# Side-chain swaps in a minibinder for a DUF86 protein

The target is a DUF86 domain-containing protein from Methanobacterium, possibly a single domain of it.

Target sequence: MTSNIFLDHILQSIDLIEDYTKDITKEEFLSTGFIHEPVIRRVKIIGESVKNMPCDFKDKYPEIPWETIANVRDVLESGDCDLDVVWETVKDEIPVLKTEILKINEVKITY

Starting binder, 75 residues: KKEKIEKLLEKLTYLISILIKVIKNKNGDDKSYAKILIDNGLVKSISPGKATKYIRLLKNFIPETIDQIKEILSQ

Modelled complex:
Amino acid sequence: MTSNIFLDHILQSIDLIEDYTKDITKEEFLSTGFIHEPVIRRVKIIGESVKNMPCDFKDKYPEIPWETIANVRDVLESGDCDLDVVWETVKDEIPVLKTEILKINEVKITY
Amino acid sequence: KKEKIEKLLEKLTYLISILIKVIKNKNGDDKSYAKILIDNGLVKSISPGKATKYIRLLKNFIPETIDQIKEILSQ
């Protein structure tokens, strides 16, 4: 899709998160392992992709909160995962991230 | 490491058994899929029209689980 493999992983993970969580309630998300487990994994992949992305590239887009995004992975890995935090990330942060990622020129050209 | 893989393998075995029931389900309608999901404890209840989507998501959970096992084995 793009020449930046890390952006491709981020976009793939966002698409899967959206597919898994579309038209479900918070209660369904919290109680359904085959939904929230893949979502947690995909949020972690997003953070890892940001951590592995070259600094040169991230410096071109300082408006994107790269460090905040990367730190979400660390919080989710540091212990028992708080499913309420994951749900809030999905509802409040993932759409904002998608909007910002879609503004990147490389993504605009190929998406 | 061994315990994590064993737990993932048990989950995978269970998921495959559910998908076998889906494959044997000749009706293929949302109601019959919902019954499979509820009877096997995968959901407490399910909104009308959602069962087919949940079966599709369940099918995708298998390769996700396999990928997790592969990641652990590569460490």

Every structure and outcome here is a computer prediction, and none has been checked at the bench.

## 1. F61Y

We begin with F61Y, and the mutant ranks higher than the starting design. Phe61, on the binder's third helix, rests against the target's Phe34, Glu37 and Pro38. Tyrosine keeps that packing and adds a hydroxyl, which donates a hydrogen bond to Glu37. Its backbone also forms a hydrogen bond with the target's Tyr20, and farther away, binder Lys50 settles against target Glu28.

A ring with a polar tip seems well matched to a greasy patch with a carboxylate at its edge. We keep Tyr61, and this mutant becomes the template, the best design so far and the one on which the next swap is made.

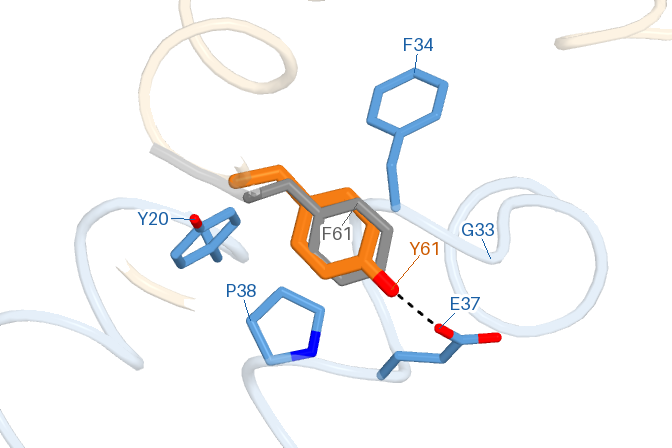
F61Y beside target Tyr20, Phe34, Glu37 and Pro38, with the old side chain in gray, the new one in orange and the target's residues in blue. In every panel, a dashed line is a polar contact in that particular model; the text follows the consensus of the predictions, so the two can differ.

## 2. P63A

With P63A, the mutant is inferior to the template by the score. Neither proline nor alanine makes steady contact with the target from this spot in helix 3, yet packing is lost elsewhere: binder Lys50 against target Glu28, binder Leu58 against target Phe34, and binder Glu64 against target Pro38.

So the effect is probably indirect. Proline restricts the backbone and often kinks a helix, and that shape may help present its neighbors to the target. Pro63 stays.

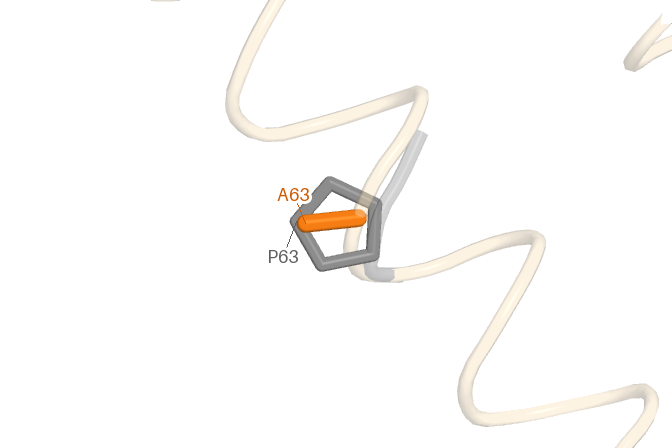
P63A on the binder, with no target residue near enough to be drawn.

## 3. K53E and L57F

Now we take two swaps together, K53E and L57F, and the mutant ranks far lower. In the template, binder Lys53 donates a hydrogen bond to the backbone of target Lys22. One helical turn along, binder Leu57 nestles among the target's Tyr20, Phe34 and Ile35.

The mutant has no reliably predicted placement on the target, so we cannot read off new contacts. Glutamate cannot donate lysine's hydrogen bond, and it would bring negative charge toward the target's Asp19 and Asp23. Phenylalanine may be too bulky for leucine's place. Either swap or both could be responsible, and neither is kept.

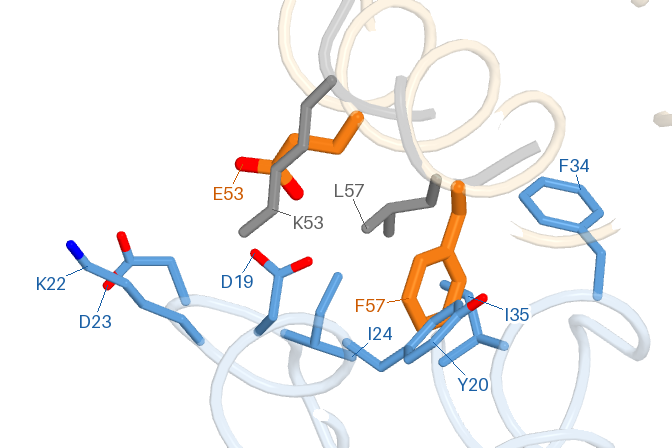
K53E and L57F, laid onto the template's pose, near target Asp19, Tyr20, Lys22, Asp23, Phe34 and Ile35.

## 4. L58K

L58K puts the mutant far below the template in the ranking. Leu58, also in the binder's helix 3, lies against the ring of target Phe34, as do binder Leu42 and Val43 from a loop. With lysine here, the prediction no longer settles on a trustworthy complex.

Lysine has a hydrocarbon stem, but its charged end needs water or a polar partner. It is likely a poor substitute for leucine's branched, nonpolar surface in this cluster. We retain Leu58.

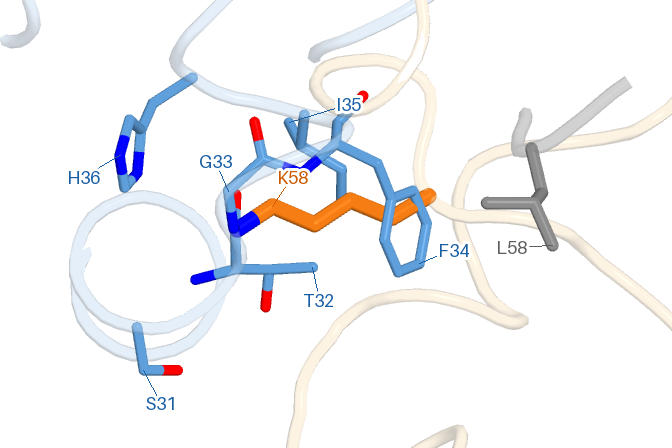
L58K, superimposed on the template's pose, with target Thr32, Gly33, Phe34 and Ile35 nearby.

## 5. N60V

The next mutant, N60V, ranks lower. Asn60 in the binder's helix 3 makes a hydrogen bond to target Asp19. Valine cannot do that, and leans on target Tyr20 instead.

The surrounding contacts shift too. Binder Lys53 gains a hydrogen bond to the backbone of target Asp23, and binder Glu64 gains one to Tyr20. But binder Tyr61 loses its backbone bond to Tyr20, and Glu64 comes away from target Pro38. The new contacts apparently do not repay the loss of a polar partner for Asp19, and Asn60 remains.

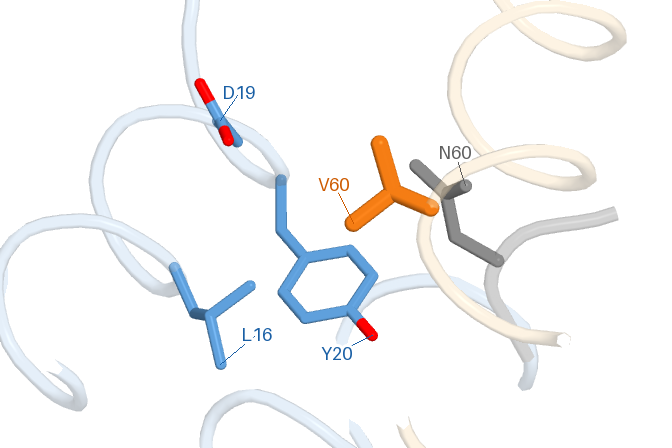
N60V next to the target's Leu16, Asp19 and Tyr20.

## 6. E71Y

E71Y leaves the ranking about where it was. Glu71, near the end of the binder's helix 3, forms a salt bridge with target Arg41, while tyrosine finds no steady partner. Binder Glu64 also loses its packing against target Pro38.

Why might a salt bridge be so cheap to remove? This one sits at the edge of the interface, where water probably competes for both charges, and Glu64 also offers Arg41 a carboxylate. With nothing gained, the template keeps Glu71.

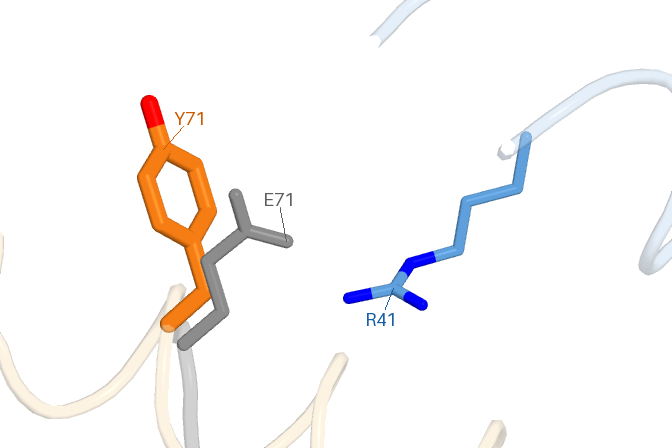
E71Y and the target's Arg41.

## 7. K1S and Q68E

Here K1S comes together with Q68E, and the pair is superior by the score. Position 1 is the binder's N-terminus, where neither lysine nor serine steadily touches the target. At position 68, in helix 3, glutamine lies against target Arg41 and glutamate does the same. Elsewhere, the backbone of binder Leu57 gains a hydrogen bond to target Tyr20, while binder Glu64 loses contact with target Pro38.

A negative charge beside arginine is plausibly favorable, although no salt bridge from Glu68 appears in this model. Because the swaps arrive together, we cannot credit either alone. Both go into the new template.

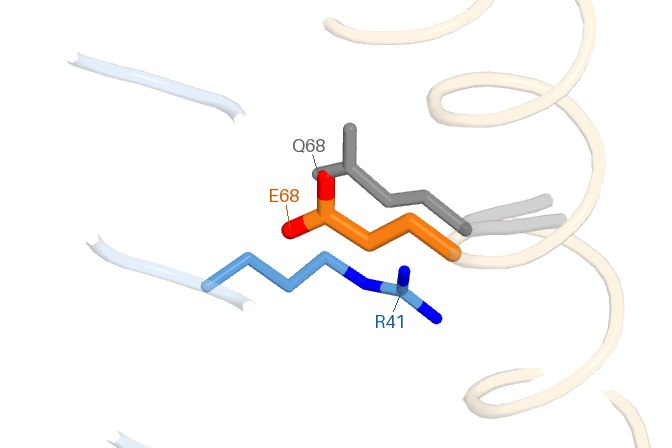
Q68E alongside the target's Arg41.

## 8. E68K

Reversing that charge with E68K gives a mutant that ranks lower. Where binder Glu68 rests against target Arg41, lysine only grazes it. Binder Glu64 regains its packing on target Pro38, but the backbone hydrogen bond from binder Leu57 to target Tyr20 disappears.

Repulsion between lysine and arginine is a natural explanation. This supports an acid over a base at position 68, though it does not tell us how glutamate alone compares with glutamine. We stay with Glu68.

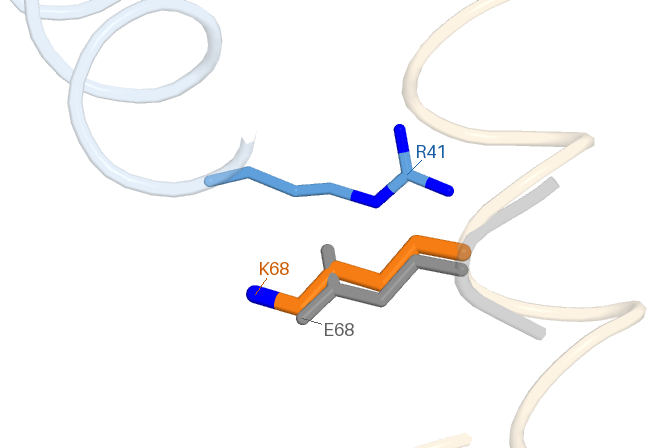
E68K in the neighborhood of target Arg41.

## 9. L57N

L57N ranks higher than the template. Binder Leu57 packs among target Tyr20, Phe34 and Ile35, with a hydrogen bond from its own backbone to Tyr20. Asparagine still touches Phe34 and Ile35, and now makes a hydrogen bond to the backbone of Tyr20.

Nearby, binder Lys53 moves its hydrogen bond from the backbone of target Lys22 to that of Asp19, and packs against target Ile24. Binder Tyr54 gains packing against target Glu28.

This site looks greasy, but it also offers a polar backbone group. A compact amide can apparently satisfy that group while preserving much of the packing. Asn57 joins the template.

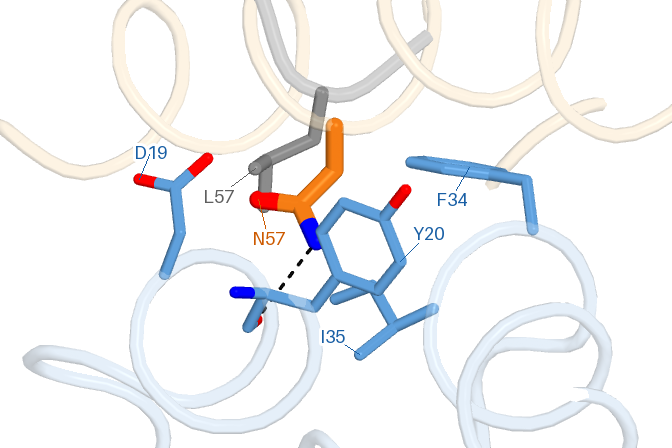
L57N among target Asp19, Tyr20, Phe34 and Ile35.

## 10. N60L

We return to position 60 with N60L, and the result is inferior by the score. In the current template, binder Asn60 both hydrogen-bonds to target Asp19 and packs against target Tyr20. Leucine touches both residues and makes a backbone hydrogen bond to Tyr20, but the bond to Asp19 is gone. Binder Glu64 also stops packing against Tyr20.

As with valine, we have put hydrocarbon beside a carboxylate that seems to prefer a hydrogen-bond donor. The swap is dropped.

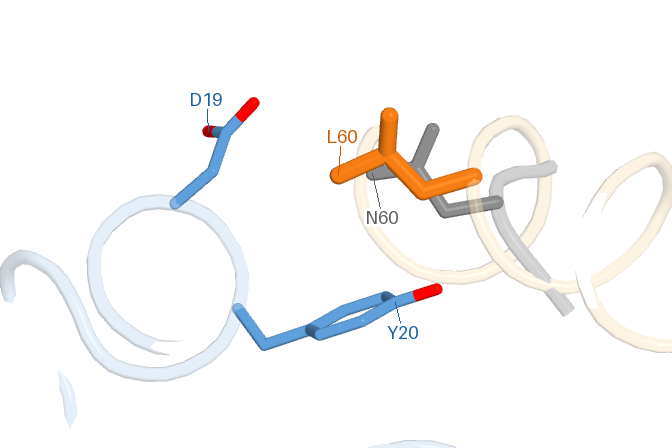
N60L facing the target's Asp19 and Tyr20.

## 11. P63A

P63A comes up again, now on the updated template, and this time it ranks far lower. Binder position 63 still makes no steady target contact with either side chain.

The changes are all around it. The binder's Asn57 gains packing on target Tyr20, its Tyr61 gains a backbone hydrogen bond to the same residue, and its Glu68 forms a salt bridge with target Arg41. Meanwhile, packing is lost between binder Tyr54 and target Glu28, binder Tyr61 and target Glu37, and binder Glu64 and target Pro38.

These trades do not readily explain so large a drop. Two setbacks on different templates do suggest a structural role for Pro63, which we keep.

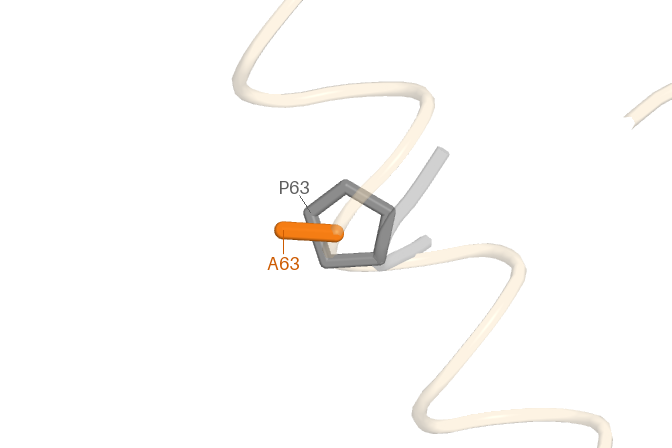
P63A, with no target residue close enough to appear.

## 12. L42F

By the score, L42F is far inferior to the template. Leu42 reaches from a binder loop to touch target Phe34. Once it becomes phenylalanine, the binder cannot be placed on the target with confidence.

Pairing two aromatic rings may sound attractive, but Phe34 is already surrounded by binder side chains, including Val43, Tyr54, Leu58 and Tyr61. A larger, more rigid group may crowd that cluster or distort the loop. Leu42 is retained.

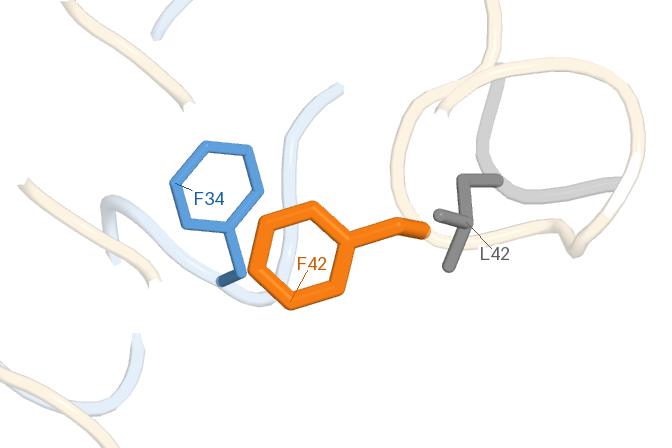
L42F close to the target's Phe34.

## 13. Y61W and E64Y

Combining Y61W with E64Y sends the mutant far lower in the ranking. Both positions are heavily engaged in the template. Binder Tyr61 covers target Phe34, Glu37 and Pro38 and hydrogen-bonds to Glu37. Binder Glu64 forms salt bridges with target Arg41 and Arg42, hydrogen-bonds to target Tyr20, and packs against Tyr20, Pro38 and Arg42.

No dependable arrangement emerges for the mutant. Tryptophan adds bulk and removes the hydroxyl at 61, while tyrosine adds bulk and removes the charge at 64. We cannot separate their effects, and both swaps are discarded.

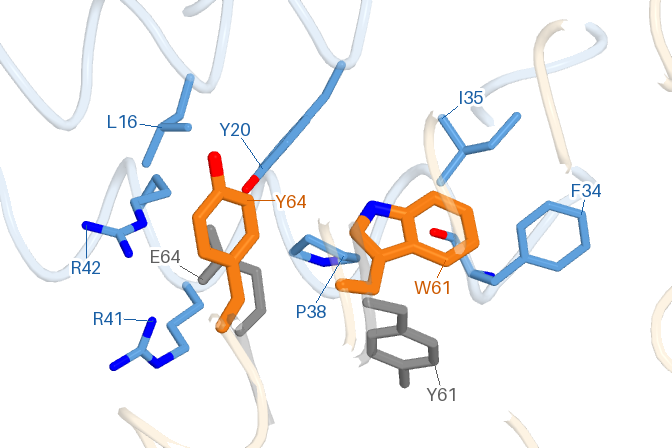
Y61W and E64Y, overlaid on the template's pose, near target Tyr20, Phe34, Pro38, Arg41 and Arg42.

## 14. L58G

The L58G mutant also ranks far lower. Glycine removes the side chain with which binder Leu58 meets target Phe34, and the modelled docking becomes uncertain.

Glycine probably leaves a gap in the cluster and may loosen helix 3 as well. Since lysine also fares badly here, the common thread seems to be the loss of leucine's nonpolar packing. The template is unchanged.

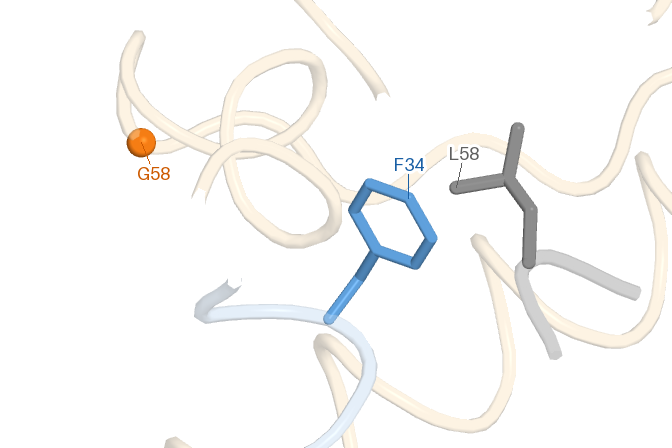
L58G, placed on the template's pose, opposite target Phe34.

## 15. E71D

With E71D, the mutant and the template are about level by the score. Aspartate is one methylene shorter than glutamate, but it still forms the salt bridge from binder position 71 to target Arg41.

Keeping that bridge with aspartate and losing it with tyrosine both make little difference, so this looks like a tolerant position. We carry on with Glu71.

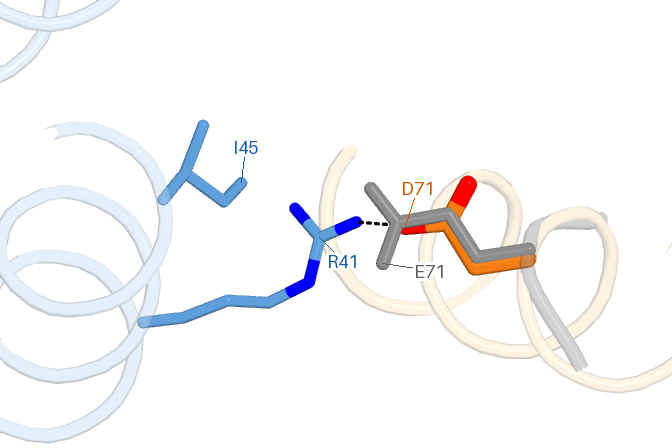
E71D near the target's Arg41 and Ile45.

## 16. N60F

N60F proves far inferior by the score. Phenylalanine lies against target Asp19 and Tyr20, without the hydrogen bond that binder Asn60 gives to Asp19.

The disturbance spreads along the helix. Binder Lys50 and Lys53 lose their hydrogen bonds to the backbones of target Asp23 and Asp19, respectively, and binder Tyr54 leaves target Ile24. Lys53 now packs on Asp23, and binder Arg56 bonds to the backbone of target Lys22. Binder Glu71 ends up near the like charge of target Glu48.

Valine, leucine and phenylalanine all give up the bond to Asp19. The ring probably does extra harm by pushing the interface out of alignment. Asn60 stays.

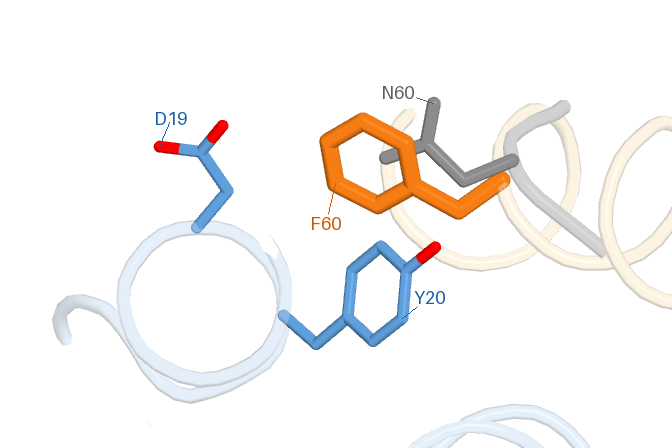
N60F against target Asp19 and Tyr20.

## 17. L58E

L58E ranks far lower than the template. It replaces binder Leu58's nonpolar contact on target Phe34 with an acidic side chain, and no convincing bound position is predicted.

Burying a carboxylate beside that ring would likely be costly. A positive charge, a negative charge and the removal of the side chain all produce large setbacks here, which points to a need for hydrophobic bulk. We keep Leu58.

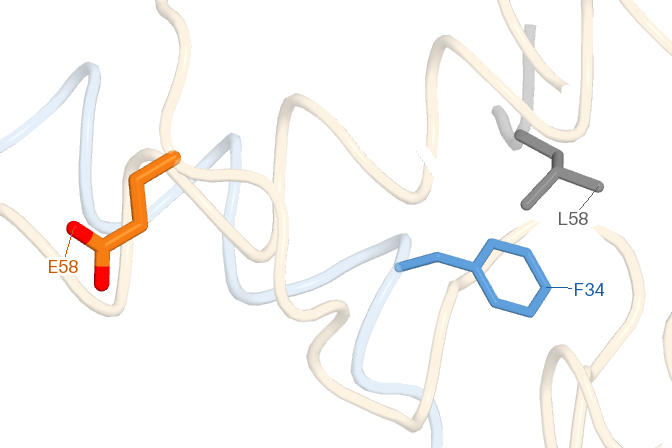
L58E, mapped onto the template's pose, beside target Phe34.

## The resulting design

The best design overall is the template from mutant 9, carrying K1S, L57N, F61Y and Q68E. It ranks far higher than the starting design, and its interface is predicted with confidence.

Final binder sequence: SKEKIEKLLEKLTYLISILIKVIKNKNGDDKSYAKILIDNGLVKSISPGKATKYIRNLKNYIPETIDEIKEILSQ

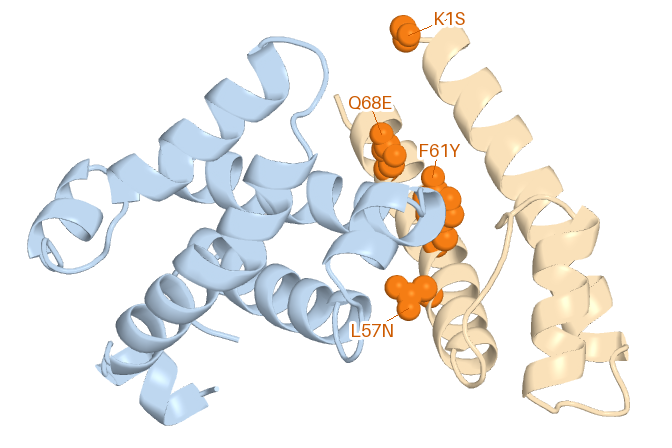
The whole final complex, with the target in pale blue, the binder in pale orange and the side chains that differ from the start as orange spheres.

## What this target wants from a binder

The predictions favor a close-fitting cluster around target Phe34, built from binder Leu42, Val43, Tyr54, Asn57, Leu58 and Tyr61. Leucine is the preferred residue among those tried at 42 and 58, so avoid an aromatic ring at 42 and a charge or glycine at 58. Val43 and Tyr54 are never swapped, and our only evidence for them is their contacts.

Around that cluster, the models reward well-placed polar groups: Tyr61 for target Glu37, Asn57 for the backbone of target Tyr20, and Asn60 for target Asp19. Hydrophobic replacements at 60 are disfavored, the aromatic one most of all.

Charges follow the target's surface. Binder Lys50, Lys53 and Arg56 face the acidic side around target Asp19, Asp23 and Glu28, while binder Glu64, Asp67 and Glu68 face target Arg41 and Arg42. Lysine at 68 is disfavored, whereas position 71 is forgiving. The pairs K53E with L57F and Y61W with E64Y are best avoided, although the individual swaps remain unresolved. Finally, the predictions favor keeping binder Pro63, which makes no steady contact with the target but appears to shape the helix that carries most of the interface.